Changing a minibinder against a Campylobacter MmcQ/YjbR protein

The target was a putative DNA-binding protein of the MmcQ/YjbR family from Campylobacter.

Target sequence: MILEDILAHILTKYKVAPENIFVKHPGVSVFRHKISKKWFALLLSVKVEKIKYDDVDFDGTITLLNLKLPPGLIVLLTDNKTFLPAYHMNKRHWISINLDSPQINKGLVYDLIKQSFDLSLKEQEI

Starting binder: MILTDAEKRKLVKKLAKKLLDVVEKGGASKSIKADVELFAEISKSAQDDELDFYIDYYKKALQ

Modelled complex:
């Protein structure tokens, strides 16, 4: 499953384990820089009825990875299928990646995770 | 009026509670209440540079 590959990638490359900081929402995981505690990813599940989603025949739940990216890249990527407006976060600075998308590209996802990780590192400098 | 980050965080907490109250009194489903509660938890844990987004969101939702 792509989710297991993504979790292993983040742990191996960045040494960051998922954190379930919301007691009432144990299925929600946050990925934070170790020192600054800045979030660079959020993992959650959502019913498609709660989002703009172009697959009208699907009424189930999808798994989203929210990443922080530059606004121009978010505009370029957003297709309302694999790359969705960020769920529950600032859509100008975050994007939701539908990990259940049949068009998902693992290499692109890994590159975007690196960009989010690096962007959040730069923001901790004053 | 310019708010400090601490004042913004207090405002986020206040607005989140107001929205949860409105949703509860309006008879929202358990699914909707749980989703608004998750949004509220995320907003209360948000970093300082994201607080304006959540404040603006709540103000619009409470209009």

Every structure and every change in binding described here was computed, not measured.

Round 1. Carrying Y57F, the complex with the target appeared as stable in prediction as the parent, our starting design. Neither ring made steady contact with the target from this spot on the binder's third helix, so the lost hydroxyl probably had little to do there. We kept Y57.

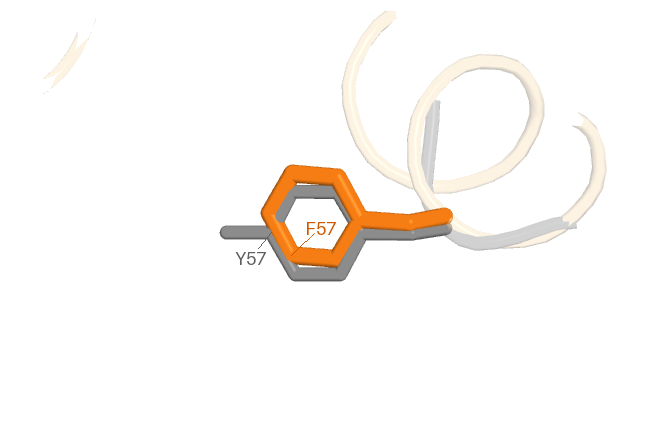
Y57F, with the old side chain gray and the new one orange; target residues, blue in the close-ups, are too distant to appear here. Throughout, dashed lines are the polar contacts of just the one model drawn; the discussion ignores those that don't recur across predictions.

Round 2. Our model estimated that D35Q, E41V, D49K and E50F together greatly diminished binding. In the parent, binder D35 hydrogen-bonded to target Y87 and H88, E41 lay against target F22, D49 formed a salt bridge with target K68, and E50 hydrogen-bonded to target W94. The variant had no reliable placement on the target. Removing four acids from a lysine-rich site may have been costly, and the parent stayed.

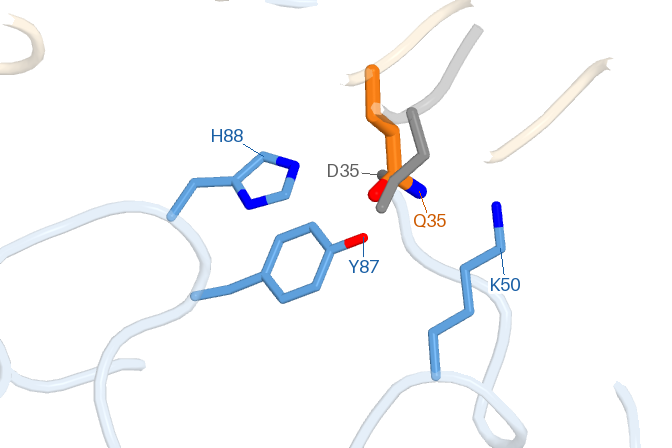
D35Q overlaid on the parent's pose, with target K50, Y87 and H88.

Round 3. The F39Q, I42L, Q47N, Y54H variant was built from the parent and predicted to be the weaker binder. Binder Q39 added hydrogen bonds to target H88, the new leucine kept the isoleucine's packing partners, and N47 reached target W39. However, binder H54 only grazed target H88, whose backbone the tyrosine had hydrogen-bonded. Binder S31 also lost its bonds to target K50, and the D35 backbone lost its bond to target H88. These losses may have outweighed the gains, and we dropped the set.

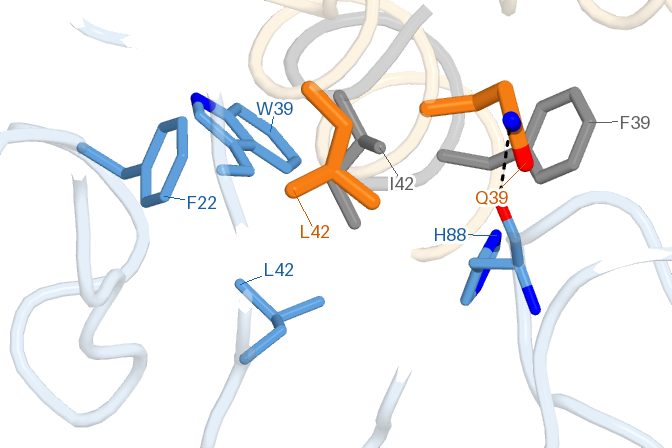
I42L and F39Q, with target F22, W39, L42 and H88.

Round 4. Scoring of Q47N alone placed its predicted binding above the parent's. In the loop between the binder's second and third helices, glutamine had hydrogen-bonded to the backbone of target K37 and rested against K38. Asparagine, one carbon shorter, bonded to the backbone of target W39 instead and nestled against both K38 and W39. The shorter amide seemed to fit more snugly, and this variant became the parent.

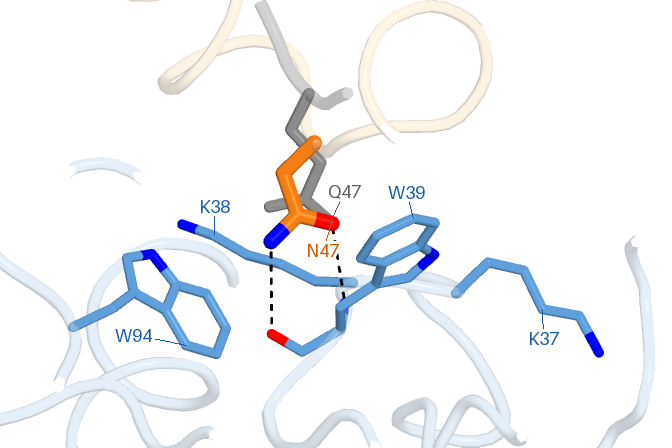
Q47N, with target K37, K38, W39 and W94.

Round 5. With S31N, A34L, F39R and F53Q, the binder was predicted to hold the target far less tightly. Binder N31 bonded to target Y87 and H88 instead of K50, while L34 pressed against target H25, V28 and H88. Binder R39 moved from target H88 to M89, and Q53 bonded to target N90 but lost the ring's contact with M89. The binder shifted, and its D35 lost the bond to target Y87. The new contacts may have displaced better ones, so the parent stood.

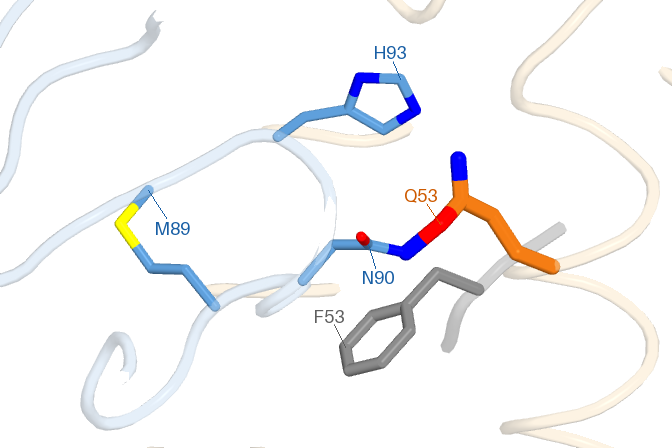
F53Q, with target M89, N90 and H93.

Round 6. Carrying F53Y, the modelled complex appeared about as stable as the parent. Both rings lay against target M89 and N90 from the binder's third helix, and the added hydroxyl found no bonding partner on the target. We kept F53.

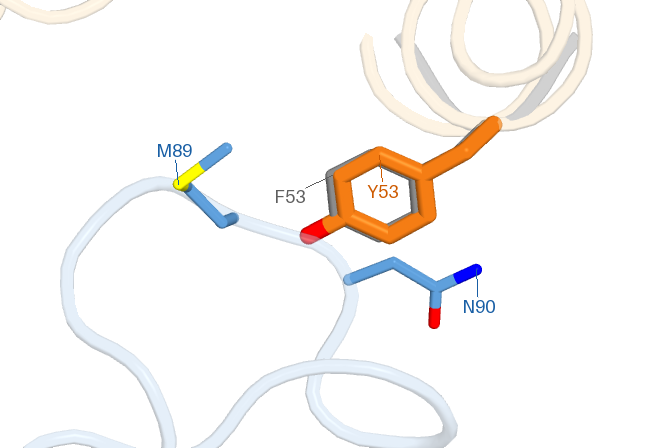
F53Y, with target M89 and N90.

Round 7. Our model estimated that D35I, L38A, F39Y and E41Q sharply diminished binding. All four lay on the binder's second helix. Isoleucine could not make aspartate's side-chain hydrogen bonds, and alanine had little of the bulk that binder L38 had set against target H25, V28 and H88. No dependable pose emerged to test either explanation, and we discarded the variant.

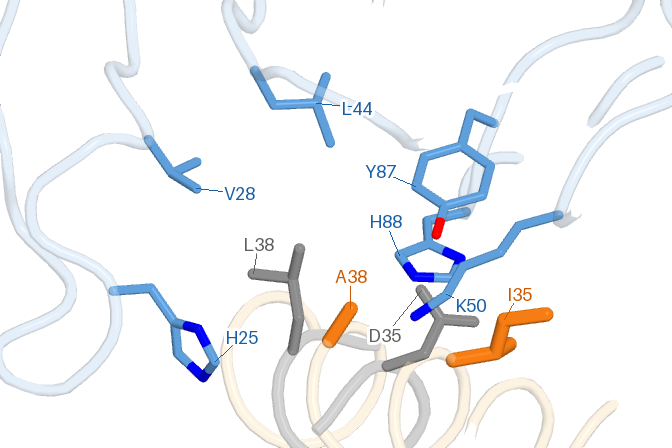
D35I and L38A overlaid on the parent's pose, with target H25, V28, L44, K50, Y87 and H88.

Round 8. The D49E variant was built from the parent and predicted to be neither stronger nor weaker. On the binder's third helix, both acids formed salt bridges with target K38 and K68, and both sat near the like-charged target E123. Flexible lysines could presumably accommodate either length. D49 stayed.

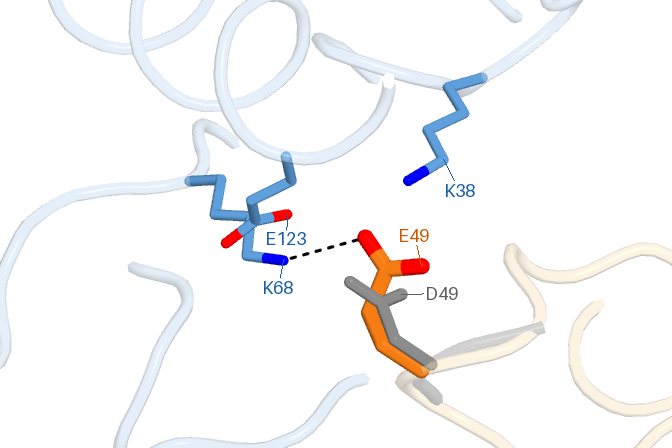
D49E, with target K38, K68 and E123.

Round 9. Scoring of D35E, F39V, D49Q and Y54E put predicted binding far below the parent's. The changes lengthened one acid, neutralized the partner of two target lysines, and removed two binder rings that had contacted target H88. The model could not place this variant with confidence, leaving the cause open, and the parent remained.

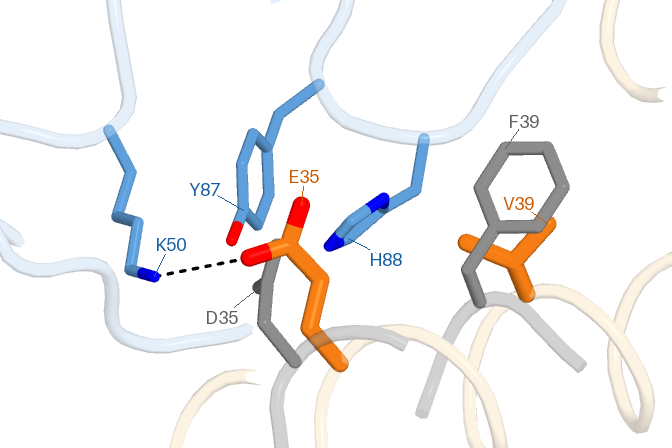
D35E and F39V, with target K50, Y87 and H88.

Round 10. With L38F, F39Y, E41D and E50D, the binder was expected to bind much less tightly. Binder F38 extended its packing to target Y87, Y39 hydrogen-bonded to target H88, and D41 bonded to target K24 and H25. Meanwhile, the shorter binder D50 kept its bond to target W94 but lost its packing there and its salt bridge with K68. Binder D35 lost its bond to target Y87, and I42 came away from target H88. The additions apparently did not compensate, and none was kept.

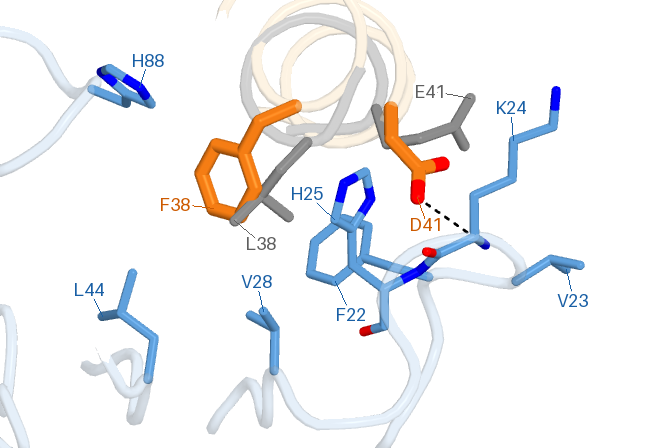
L38F and E41D, with target F22, V23, K24, H25, V28, L44 and H88.

Round 11. Carrying F39R, the complex was predicted to be less stable than the parent. Arginine still lay against target H88, as phenylalanine had, and added a hydrogen bond to it. But the backbone of binder D35 lost its own bond to that histidine, and binder S45 left target F22. The change may have disturbed how the second helix was seated, and we retained F39.

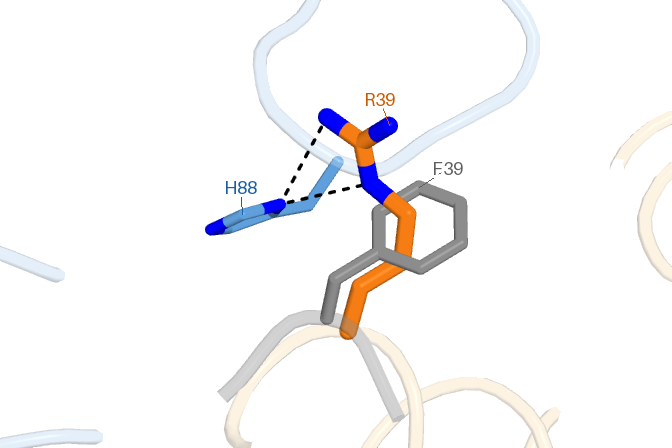
F39R, with target H88.

Round 12. Our model estimated that D35H, L38F, E50K and F53Y diminished binding severely. The first two put rings where the binder met target H88, and the third put a positive charge where glutamate had paired with target K68. Crowding and repulsion were both plausible, but no trustworthy pose was available to distinguish them. The parent was unchanged.

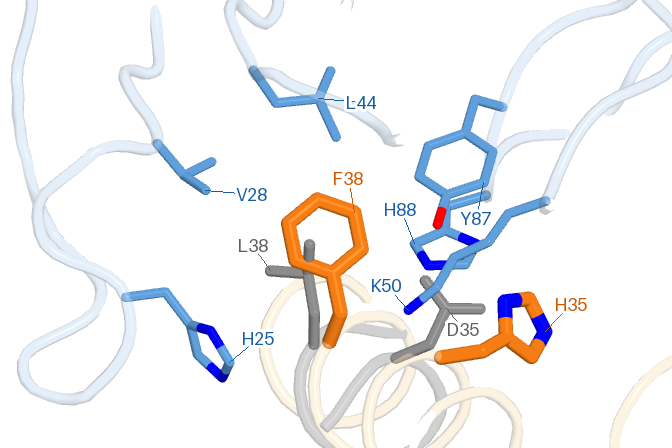
L38F and D35H overlaid on the parent's pose, with target H25, V28, L44, K50, Y87 and H88.

Round 13. The A34E, E37D, S45G, F53Y variant was built from the parent and predicted to be the stronger binder. On the binder's second helix, E37 had only brushed target H25, whereas D37 hydrogen-bonded to it, as did the backbone of binder L38. Binder E34 stayed marginal, G45 gave up most of serine's contact with target F22 and W39, and Y53 packed as phenylalanine had. The bonds to target H25 offered a likely explanation, though E37D was never tested alone. All four changes passed into the new parent.

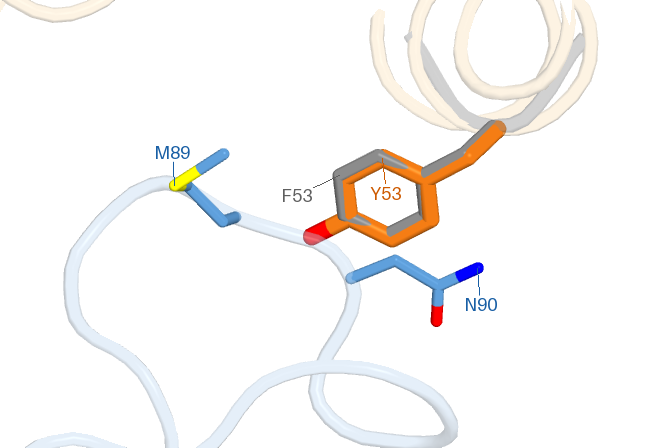
F53Y, with target M89 and N90.

Round 14. Scoring of D35N, F39E, I42V and D49E placed predicted binding far below the parent's. Binder N35 kept the bond to target Y87 but none to H88. Binder I42 had touched target F22, W39, L42 and H88, whereas the smaller valine reached only F22. Binder E49 kept its salt bridges and E39 gained bonds to target H88 and M89, but Y54 lost its bond to the target backbone. The center of the interface had apparently loosened, and we set the variant aside.

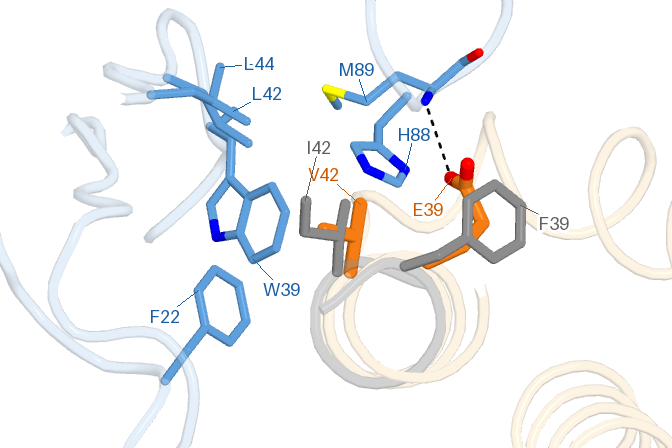
I42V and F39E, with target F22, W39, L42, L44, H88 and M89.

Round 15. With F39W, the binder appeared in prediction to bind less tightly. The tryptophan kept contact with target H88 and added a hydrogen bond, yet the backbone bond from binder D35 to H88 disappeared again. Binder D35 also left target K50, and L38 left target V28. As with arginine, the new bond seemed to come at the neighbors' expense, so F39 stayed.

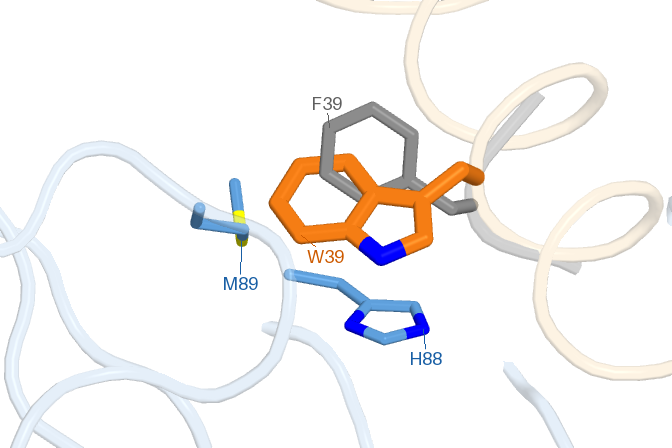
F39W, with target H88 and M89.

Round 16. Carrying D37E, E41R, G45L and E50R, the modelled complex was far less stable than the parent. The changes lengthened the acid bonded to target H25, added bulk near target W39, and reversed two charges, one beside target K68. Without a credible pose, we could not apportion the loss, and the parent stood.

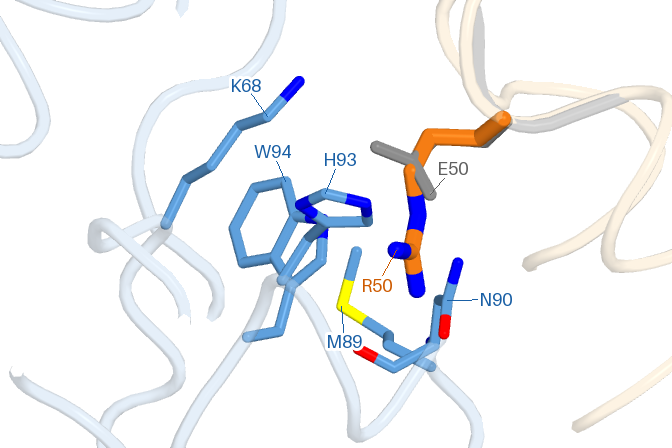
E50R overlaid on the parent's pose, with target K68, M89, N90, H93 and W94.

The best design came from round 13 and carried A34E, E37D, S45G, Q47N and F53Y. It was predicted to bind far better than the start, with a confidently modelled interface.

Final binder: MILTDAEKRKLVKKLAKKLLDVVEKGGASKSIKEDVDLFAEISKGANDDELDYYIDYYKKALQ

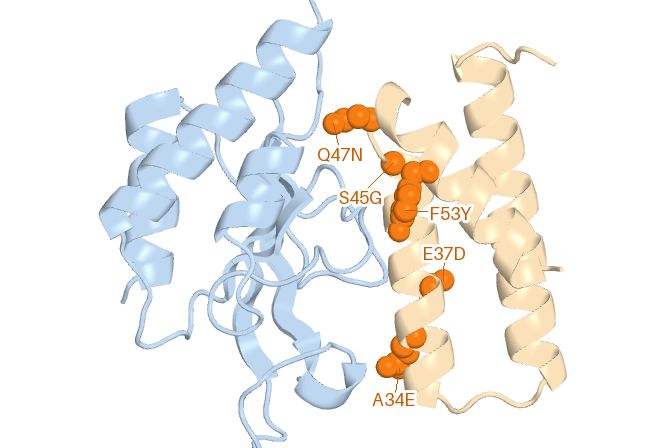
The final complex, with the target pale blue, the binder pale orange and the changed side chains as orange spheres.

The predictions favored a binder gathered around target H88, with D35 and Y54 supplying hydrogen bonds and L38, F39 and I42 supplying nonpolar packing that also reached target V28, F22 and W39. They favored asparagine at binder position 47 to meet the backbone of target W39 and, less certainly, aspartate at 37 for target H25. Acids at binder positions 49 and 50 suited target K38 and K68, with either length tolerated at 49. Binder position 53 accepted phenylalanine or tyrosine.

The predictions argued against trading binder F39 for a side chain that could hydrogen-bond to target H88. They also disfavored replacing binder D35 or E50 and shrinking L38 or I42, although those changes were only tested in groups. Extra contacts generally did not pay when the existing ones around target H88 were lost.